User: My target is a TseB-like domain-containing protein from Virgibacillus, annotated as a cell wall elongation regulator. Where does my nanobody sit on it?

Target, possibly a single domain: MYHDIQTSKTTGFSYTKNKVLHETELQEVDSISRFQGKTEYHVVRGSTKKGEDKFVFVPIDKESEKLTIIDASKMISKKNIMEQWKQQCNNCELVEIIPAMVKDKPLWELTYKDSSGRYIFDYLSIYDGTRYEQFRLKSMFN

Starting nanobody: QVQLVESGGGLVQAGGSLRLSCAASGSISDILAMGWYRQAPGKQRELVAAILTSGRTLYADSVKGRFTLSRDNAKNTVYLQMNSLKPEDTAVYYCNVMTEKDYWGQGTQVTVSS

Predicted structure:
């Protein structure tokens, strides 16, 4: 089937893994996530032979674009983002925390369900977790 | 300006299936979510299903297991497969594309007869 509307969340991840292992200093890939903004990205977390953790933003359908590589040591960790959030949000349900790229800014996208049942998207600086923007997905309205 | 083209609504008997589609075109900023809402007469518009930037899908409890949302990223198109339809699914279904601004389709009527 040329077109599969049920395309899995991992479509193209094998290609991305191979590309990153060949084109960067990464020796190991720990995870790959998707961020579909204006440009689709696969975001790879991995480590070098020396054990240095990196995040690599791979633009999809822009073959000639350079990869964006960020040292994890310069970033606020996903764990710290989660701990900040837990301190601020009572009776909330975490959906996911993924790396994002919005207007050429690397960010954490924190998605959660608040106590009123709304889905919230916090875009936080990947470096220090300060809020860049917040959006709310409406659940019910007139 | 963003344009949404909806299709796939109509009249169907209970237990039947319909497939809705919504294609987004124009000057589209970063999409936060795409999906479907519905509104029955005299009721609030409610979220039915949404697909997030990660590819994760969210469903209203009333449609879980019966409805499947999918997205074709290359076409900025979202599809809602609606199976095992019930009369209570009768509503106008609205495509929603959420960016910094919300964009809405004109709505498509789904009518499920008993």
């Amino acid at each position: 089937m040329y077109h599969d509307i049920q395309t899995s969340k991992t479509t193209g991840f094998s290609y991305t893994k191979n590309k990153v292992l060949h084109e960067t200093e990464l020796q190991e890939v720990d995870s790959i996530s998707r961020f579909q903004g204006k440009t689709e990205y696969h975001v790879v977390r991995g480590s070098t032979k020396k054990g240095e953790d990196k995040f690599v933003f791979v633009p999809i359908d822009k073959e000639s674009e350079k990869l964006t590589i960020i040292d994890a040591s310069k970033m606020i960790s996903k764990k710290n983002i989660m701990e900040q959030w837990k301190q601020q949000c009572n009776n909330c349900e975490l959906v996911e925390i993924i790396p994002a790229m919005v207007k050429d800014k690397p960010l954490w996208e924190l998605t959660y369900k608040d106590s009123s049942g709304r889905y919230i998207f916090d875009y936080l600086s990947i470096y220090d977790g300060t809020r860049y923007e917040q959006f709310r997905l409406k659940s019910m309205f007139n | 300006q963003v344009q949404l083209v909806e299709s796939g609504g109509g009249l169907v008997q209970a237990g039947g299936s319909l497939r809705l589609s919504c294609a987004a075109s124009g000057s589209i900023s970063d999409i936060l979510a795409m999906g479907w809402y519905r509104q029955a007469p005299g009721k609030q518009r409610e979220l039915v299903a949404a697909i997030l930037t990660s590819g994760r899908t969210l469903y209203a409890d009333s449609v879980k297991g019966r409805f499947t949302l999918s997205r074709d990223n290359a076409k900025n198109t979202v599809y809602l497969q609606m199976n095992s339809l019930k009369p209570e699914d009768t509503a106008v279904y609205y495509c929603n594309v959420m960016t910094e601004k919300d964009y809405w389709g004109q709505g498509t009527q789904v009518t499920v007869s008993s």

Reply: It covers a face of the target's strands that includes F35, E96, F121 and F135, mainly through CDR2 and CDR3, while its framework lies along the target's tail, K138 to N142. All structures and outcomes here are computed predictions, not measurements. Numbering is sequential along each chain, with no antibody scheme. Mutations are always in the binder, and each variant is compared with the baseline, the best design so far.

User: Does the D30H/S54D variant show enhanced affinity over the baseline?

Reply: D30 hydrogen bonds to the backbone of target K38, and S54 to target E96. Predicted affinity is greatly diminished, and the variant cannot be placed reliably. An aspartate beside E96 may be repelled, though either mutation could be responsible.

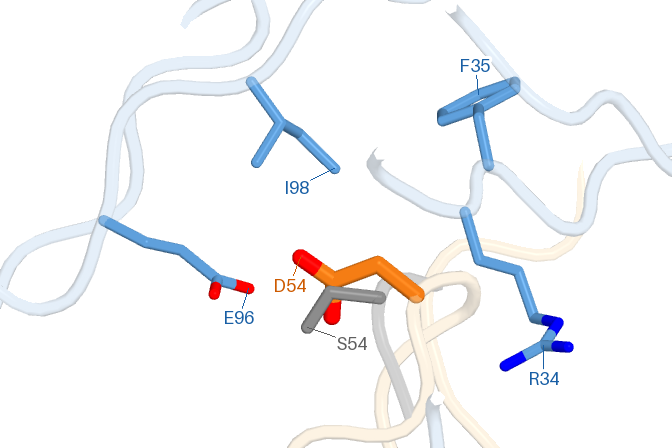
S54D on the earlier pose near target R34, F35, E96 and I98, with the old side chain gray, the new one orange and target residues blue. Each close-up shows one of several predicted models, with close polar atoms joined by dashes; the text goes by what most predictions agree on, which may be fewer bonds.

User: Is E100D likely to strengthen binding?

Reply: E100, in CDR3, rests against target F135. The mutation is probably neutral, so E100 stays. The shorter aspartate has no stable partner, suggesting that this contact is dispensable.

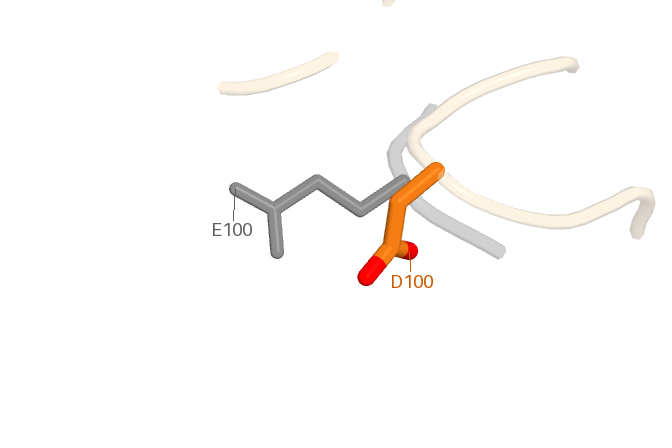
E100D on the new pose, with no target residue close enough to draw.

User: What would you expect L32W/L58V to do to binding?

Reply: L32, in CDR1, touches target Y123 and F135, and L58, in CDR2, touches target Y119. Probably nothing changes overall, and the baseline stands. Valine keeps Y119, while tryptophan only grazes target Q36. New contacts from binder D30 and I31 to target V102 may compensate.

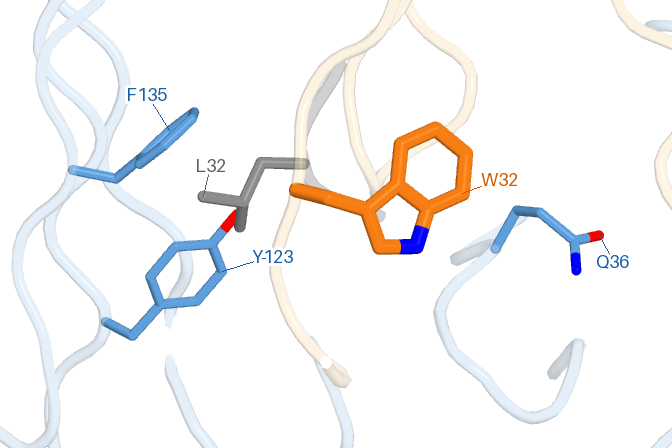
L32W with target Q36, Y123 and F135.

User: How would you characterise the impact of D30A/R56W on the bound state?

Reply: D30 bonds to target K38, while R56, in CDR2, lies against target V95 and forms a salt bridge with E96. The modelled bound state is destabilised. Alanine holds nothing, and tryptophan meets target E96, I98 and E109. The binder shifts and its T53 loses a backbone bond to target Q36, perhaps to make room for the large ring.

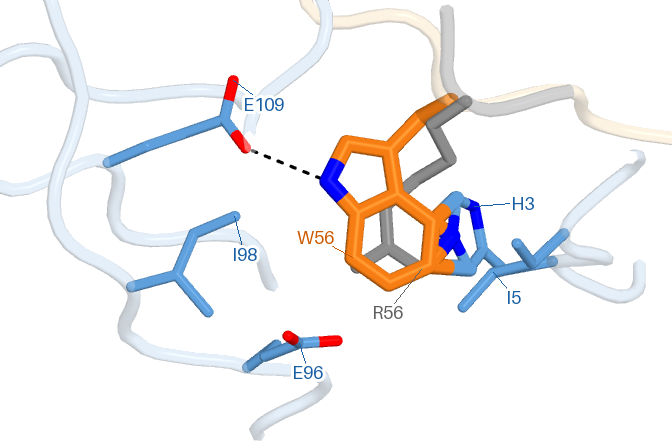
R56W on the new pose, with target E96, I98 and E109.

User: I only have budget for variants that improve binding. Does T53Y/N96K qualify?

Reply: T53, in CDR2, touches target F35 and hydrogen bonds to E109 and the Q36 backbone; N96, in CDR3, skims target L137. The pair doesn't qualify, as predicted binding goes down. The binder docks differently, with tyrosine against target F35, G37, V102 and Y123 and lysine unengaged. The two effects cannot be separated.

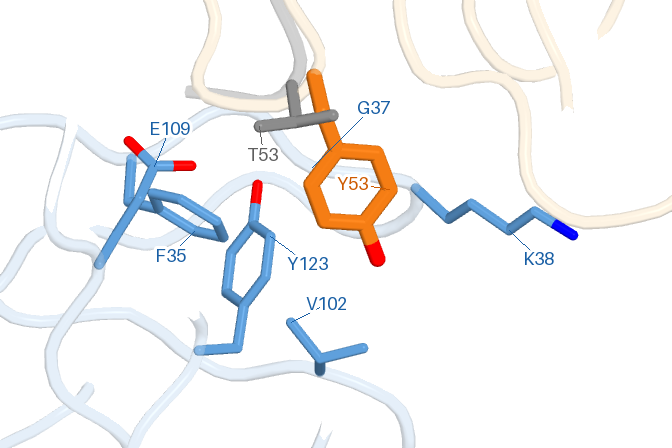
T53Y on the new pose, with target F35, G37, V102 and Y123.

User: Suppose T53L were introduced. What would happen to binding?

Reply: This replaces the same threonine, beside target F35, Q36 and E109. Binding would probably weaken. The pose moves, leucine merely brushes target K38, and binder S54 loses its bond to target E96. This position seems to need a side chain that can hydrogen bond.

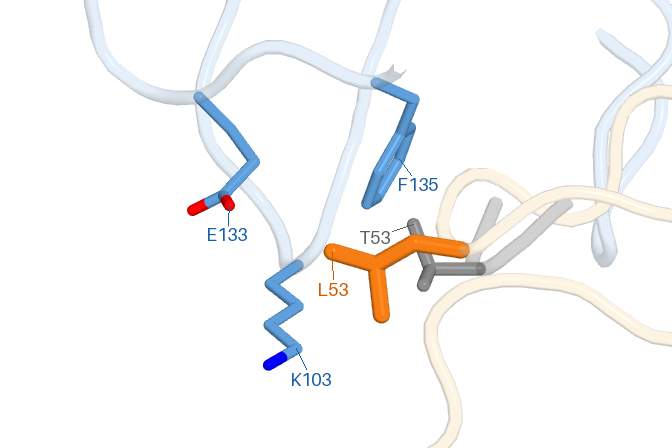
T53L on the new pose, with target K103, E133 and F135.

User: Does T53N show enhanced affinity over the baseline?

Reply: Threonine's contacts with target F35, Q36 and E109 are again at stake. Yes, predicted affinity is enhanced, and T53N enters the baseline. Asparagine keeps those contacts and adds a hydrogen bond to the Q36 backbone. Its amide offers more bonding options than a hydroxyl, which plausibly explains the gain.

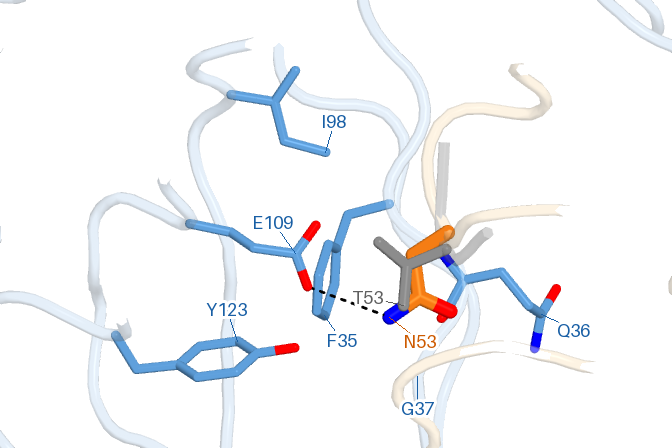
T53N with target F35, Q36 and E109.

User: Is L52F likely to strengthen binding?

Reply: L52, in CDR2, sits against target F121. No, it probably weakens binding greatly. Phenylalanine also reaches target T111 and Y119, but the binder moves and its framework residues Y37 and R45 lose interactions with target F141. The larger ring may lever the framework away from the tail.

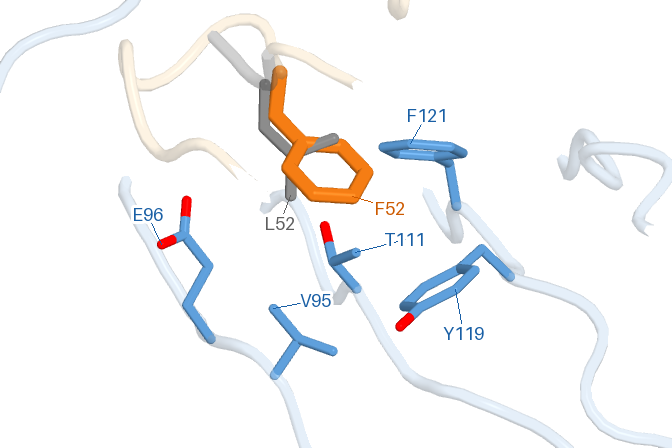
L52F with target T111, Y119 and F121.

User: What would you expect from S54G/D102A, if anything?

Reply: S54 bonds to target E96 and touches I98; D102, in CDR3, forms a salt bridge with target K138. The pair probably weakens binding. Glycine makes only glancing contacts, alanine has no lasting ones, and framework hydrogen bonds to the tail disappear. Losing either polar side chain could account for it.

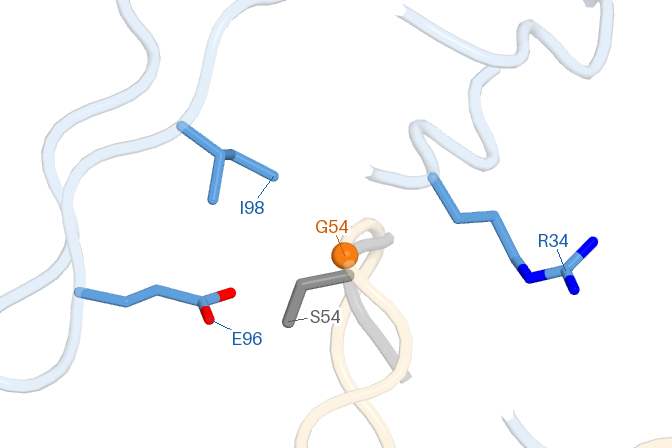
S54G with target R34, E96 and I98.

User: How does D30S/A33G affect the bound state?

Reply: In CDR1, D30 now touches target V102, and A33 grazes target F121. The bound state is predicted to be destabilised. Neither new residue holds the target, and the pose drifts. Glycine might loosen the loop, but the contacts explain little.

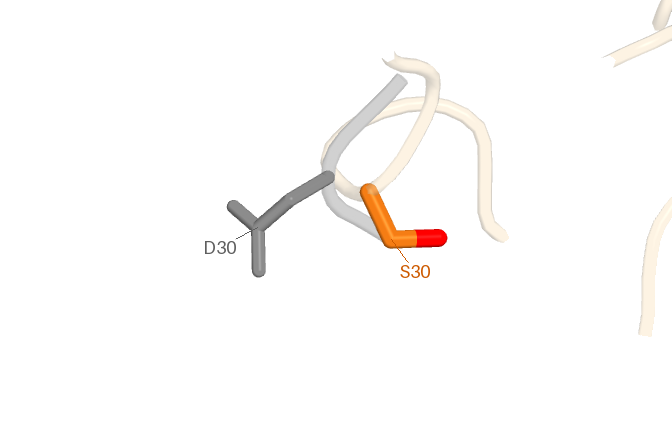
D30S on the new pose, with no target residue near enough to show.

User: Does R56L qualify for my budget?

Reply: R56 contacts target V95 and pairs with E96. It doesn't qualify; computed binding goes down. Leucine only skims target K9, V95 and E96, apparently giving up the salt bridge without a snug fit in return.

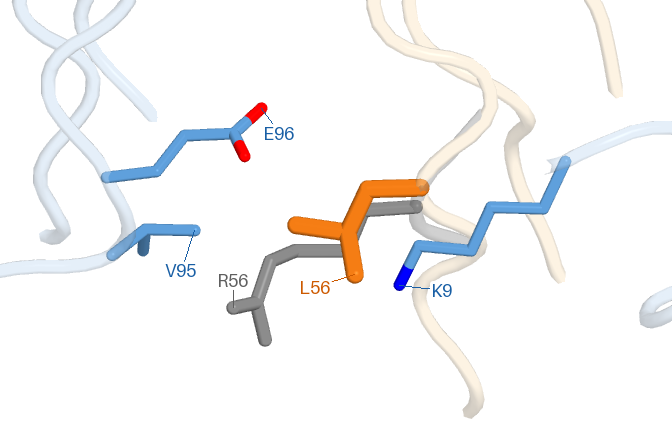
R56L with target K9, V95 and E96.

User: Suppose L52I/N53R were introduced. What would happen?

Reply: L52 touches target F121, and N53 engages target F35, Q36 and E109. Binding would likely improve, and both mutations join the baseline. In a shifted pose, isoleucine keeps F121, while arginine lies along target F35, V102 and Y123, hydrogen bonds to Y123 and the G37 backbone, and forms a salt bridge with E133. Its long stem and charged tip seem suited to this hydrophobic patch with an acidic rim, although isoleucine may share the credit.

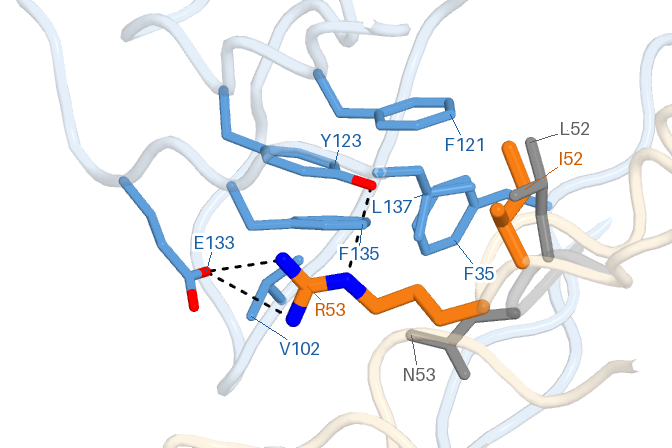
L52I/N53R on the new pose, with target F35, V102, F121, Y123 and E133.

User: Does L32T/R56I show enhanced affinity over that baseline?

Reply: L32 touches target F135, and R56 still pairs with target E96. Yes, modelled affinity is enhanced, and both are carried forward. Threonine keeps F135, isoleucine nestles against target E96 and I98, and binder L47 and A50 pick up target L137. Close packing can apparently replace the salt bridge. The contrast with R56L could reflect side-chain shape, the changed baseline or L32T.

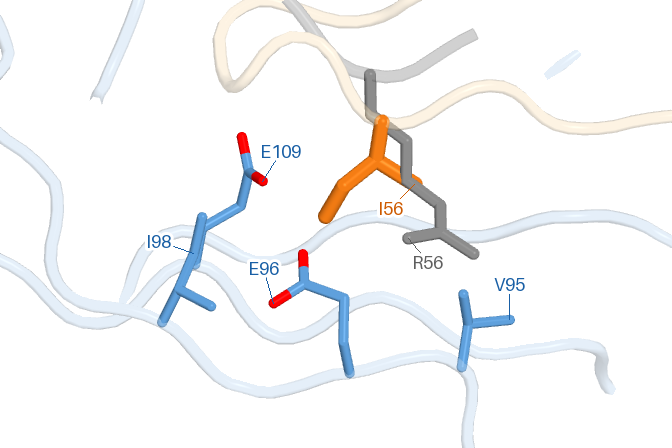
R56I with target V95, E96, I98 and E109.

User: Is S54K likely to strengthen binding?

Reply: S54 now sits against target F35 and I98 and hydrogen bonds to E109. No, it probably weakens binding sharply. No dependable pose emerges. Despite the nearby acid, lysine is presumably too long for the space serine fills.

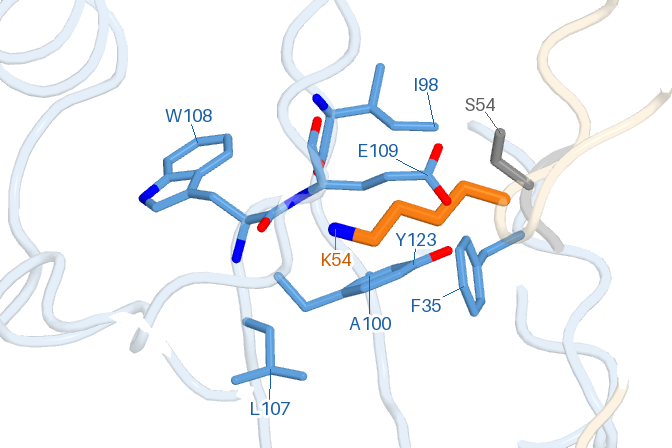
S54K on the earlier pose, with target F35, I98 and E109.

User: What would you expect S29G/M98L to do?

Reply: S29, in CDR1, has no regular partner, while M98, in CDR3, touches target F121 and F135. Probably nothing, so neither is kept. Glycine stays unengaged, and leucine meets target F135 and L137, seemingly an even trade of hydrophobic contacts.

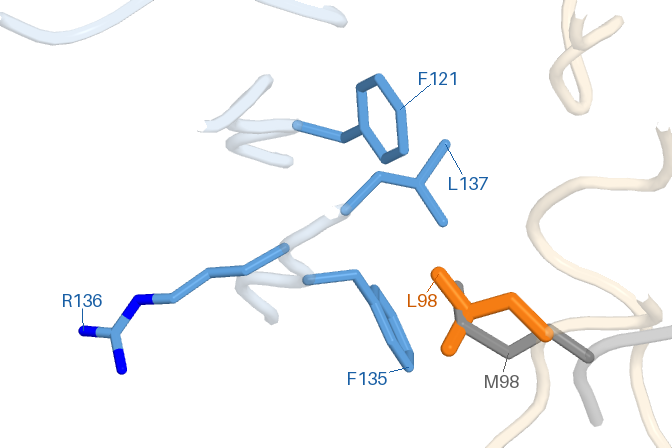
M98L with target F121, F135, R136 and L137.

User: How would you characterise the impact of T32L/Y59F?

Reply: T32 touches target F135, and Y59, in CDR2, has a backbone hydrogen bond with target Y119. The modelled bound state is strongly destabilised. Leucine retains F135, but phenylalanine loses the bond and just brushes target Y2. Binder I52 also loses target E109 and T111. CDR2 may be seated less well, though the contacts don't show which mutation causes so large a drop.

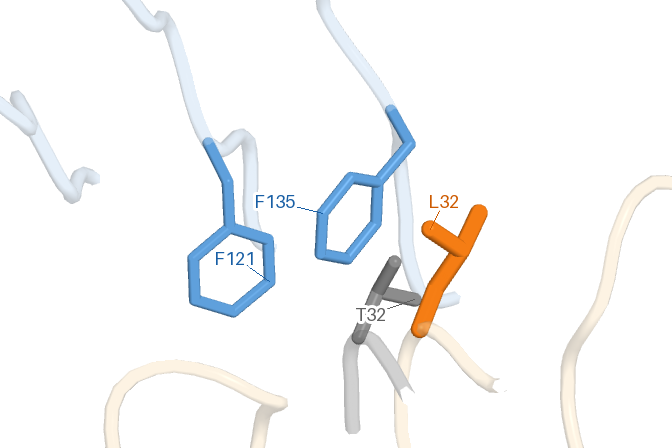
T32L with target F121 and F135.

User: On the same budget, does S54M/L58N qualify?

Reply: S54 engages target F35, I98 and E109, while L58 covers target V95, T111 and Y119. It doesn't; predicted binding falls steeply, with no trustworthy pose. Methionine may crowd the serine's niche, and asparagine may suit leucine's largely nonpolar patch poorly.

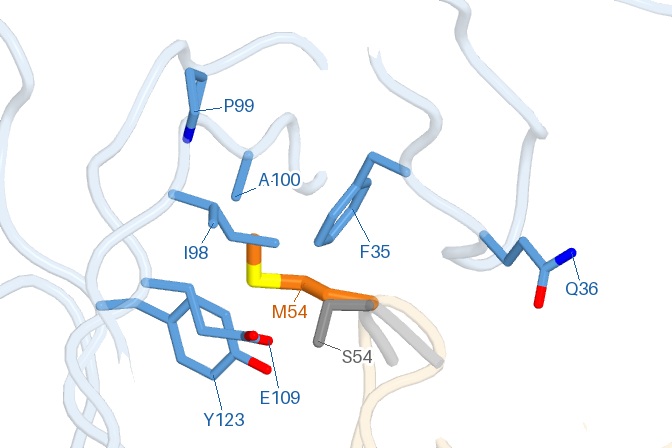
S54M on the earlier pose, with target F35, I98 and E109.

User: Suppose R53H/S54Y were introduced. What then?

Reply: R53 spans target F35, V102 and Y123 to reach E133, and S54 bonds to target E109. Binding would probably weaken a great deal. Histidine moves to target F135, while tyrosine takes over V102, Y123 and E133. The ring may be too large for serine's place, displacing the loop, and the salt bridge is gone too.

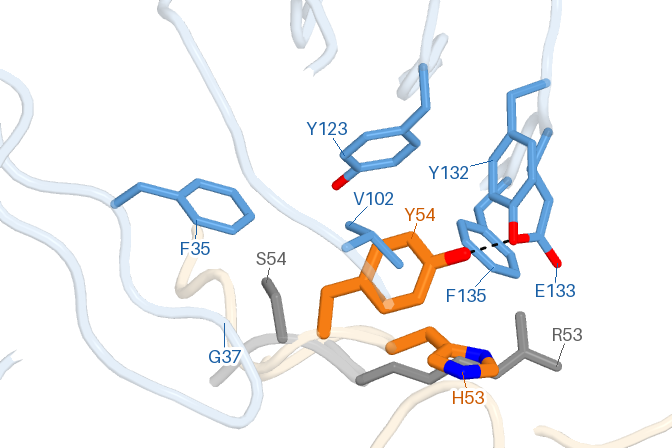
R53H/S54Y on the new pose, with target V102, Y123, E133 and F135.

User: Which design comes out best overall?

Reply: The one carrying L32T/L52I/T53R/R56I, which is predicted to bind far better than the start and has a confidently modelled interface.

Its sequence: QVQLVESGGGLVQAGGSLRLSCAASGSISDITAMGWYRQAPGKQRELVAAIIRSGITLYADSVKGRFTLSRDNAKNTVYLQMNSLKPEDTAVYYCNVMTEKDYWGQGTQVTVSS

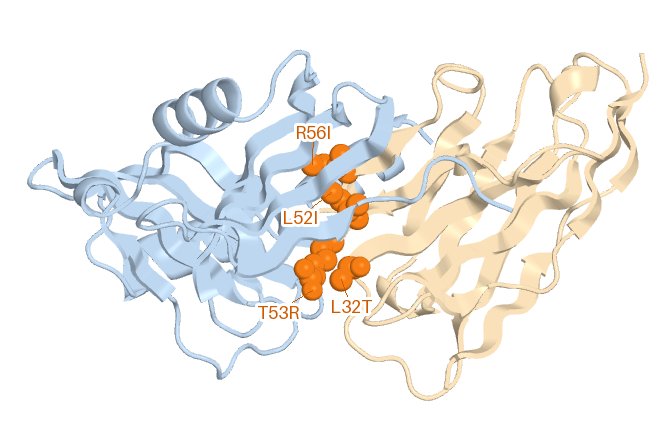
The final complex, with the target pale blue, the binder pale orange and side chains that differ from the start as orange spheres.

User: What does this target want from a binder?

Reply: The predictions favor a CDR2 fitted closely to the strands. At binder position 53, they prefer a side chain whose polar end finds a partner: asparagine or, better still alongside I52, arginine reaching across the aromatic patch to target E133. At 54 they favor serine, small and able to bond to target E109. Every variant replacing it fares worse, though only S54K tests it alone. Around these sit medium-sized aliphatic residues: I52 against target F121, L58 against target Y119, and I56, adopted together with T32, against target E96 and I98.

Beyond CDR2, methionine or leucine at 98 covers target F135. Binder Y37, R45, L47 and W104 hold the target's tail through backbone hydrogen bonds and packing, and D102 pairs with target K138. Those framework roles are inferred from contacts alone.

The predictions argue against long side chains at 54, leucine at 53 and phenylalanine at 52. Extra local contacts seem to be worth little when they pull the framework off the tail.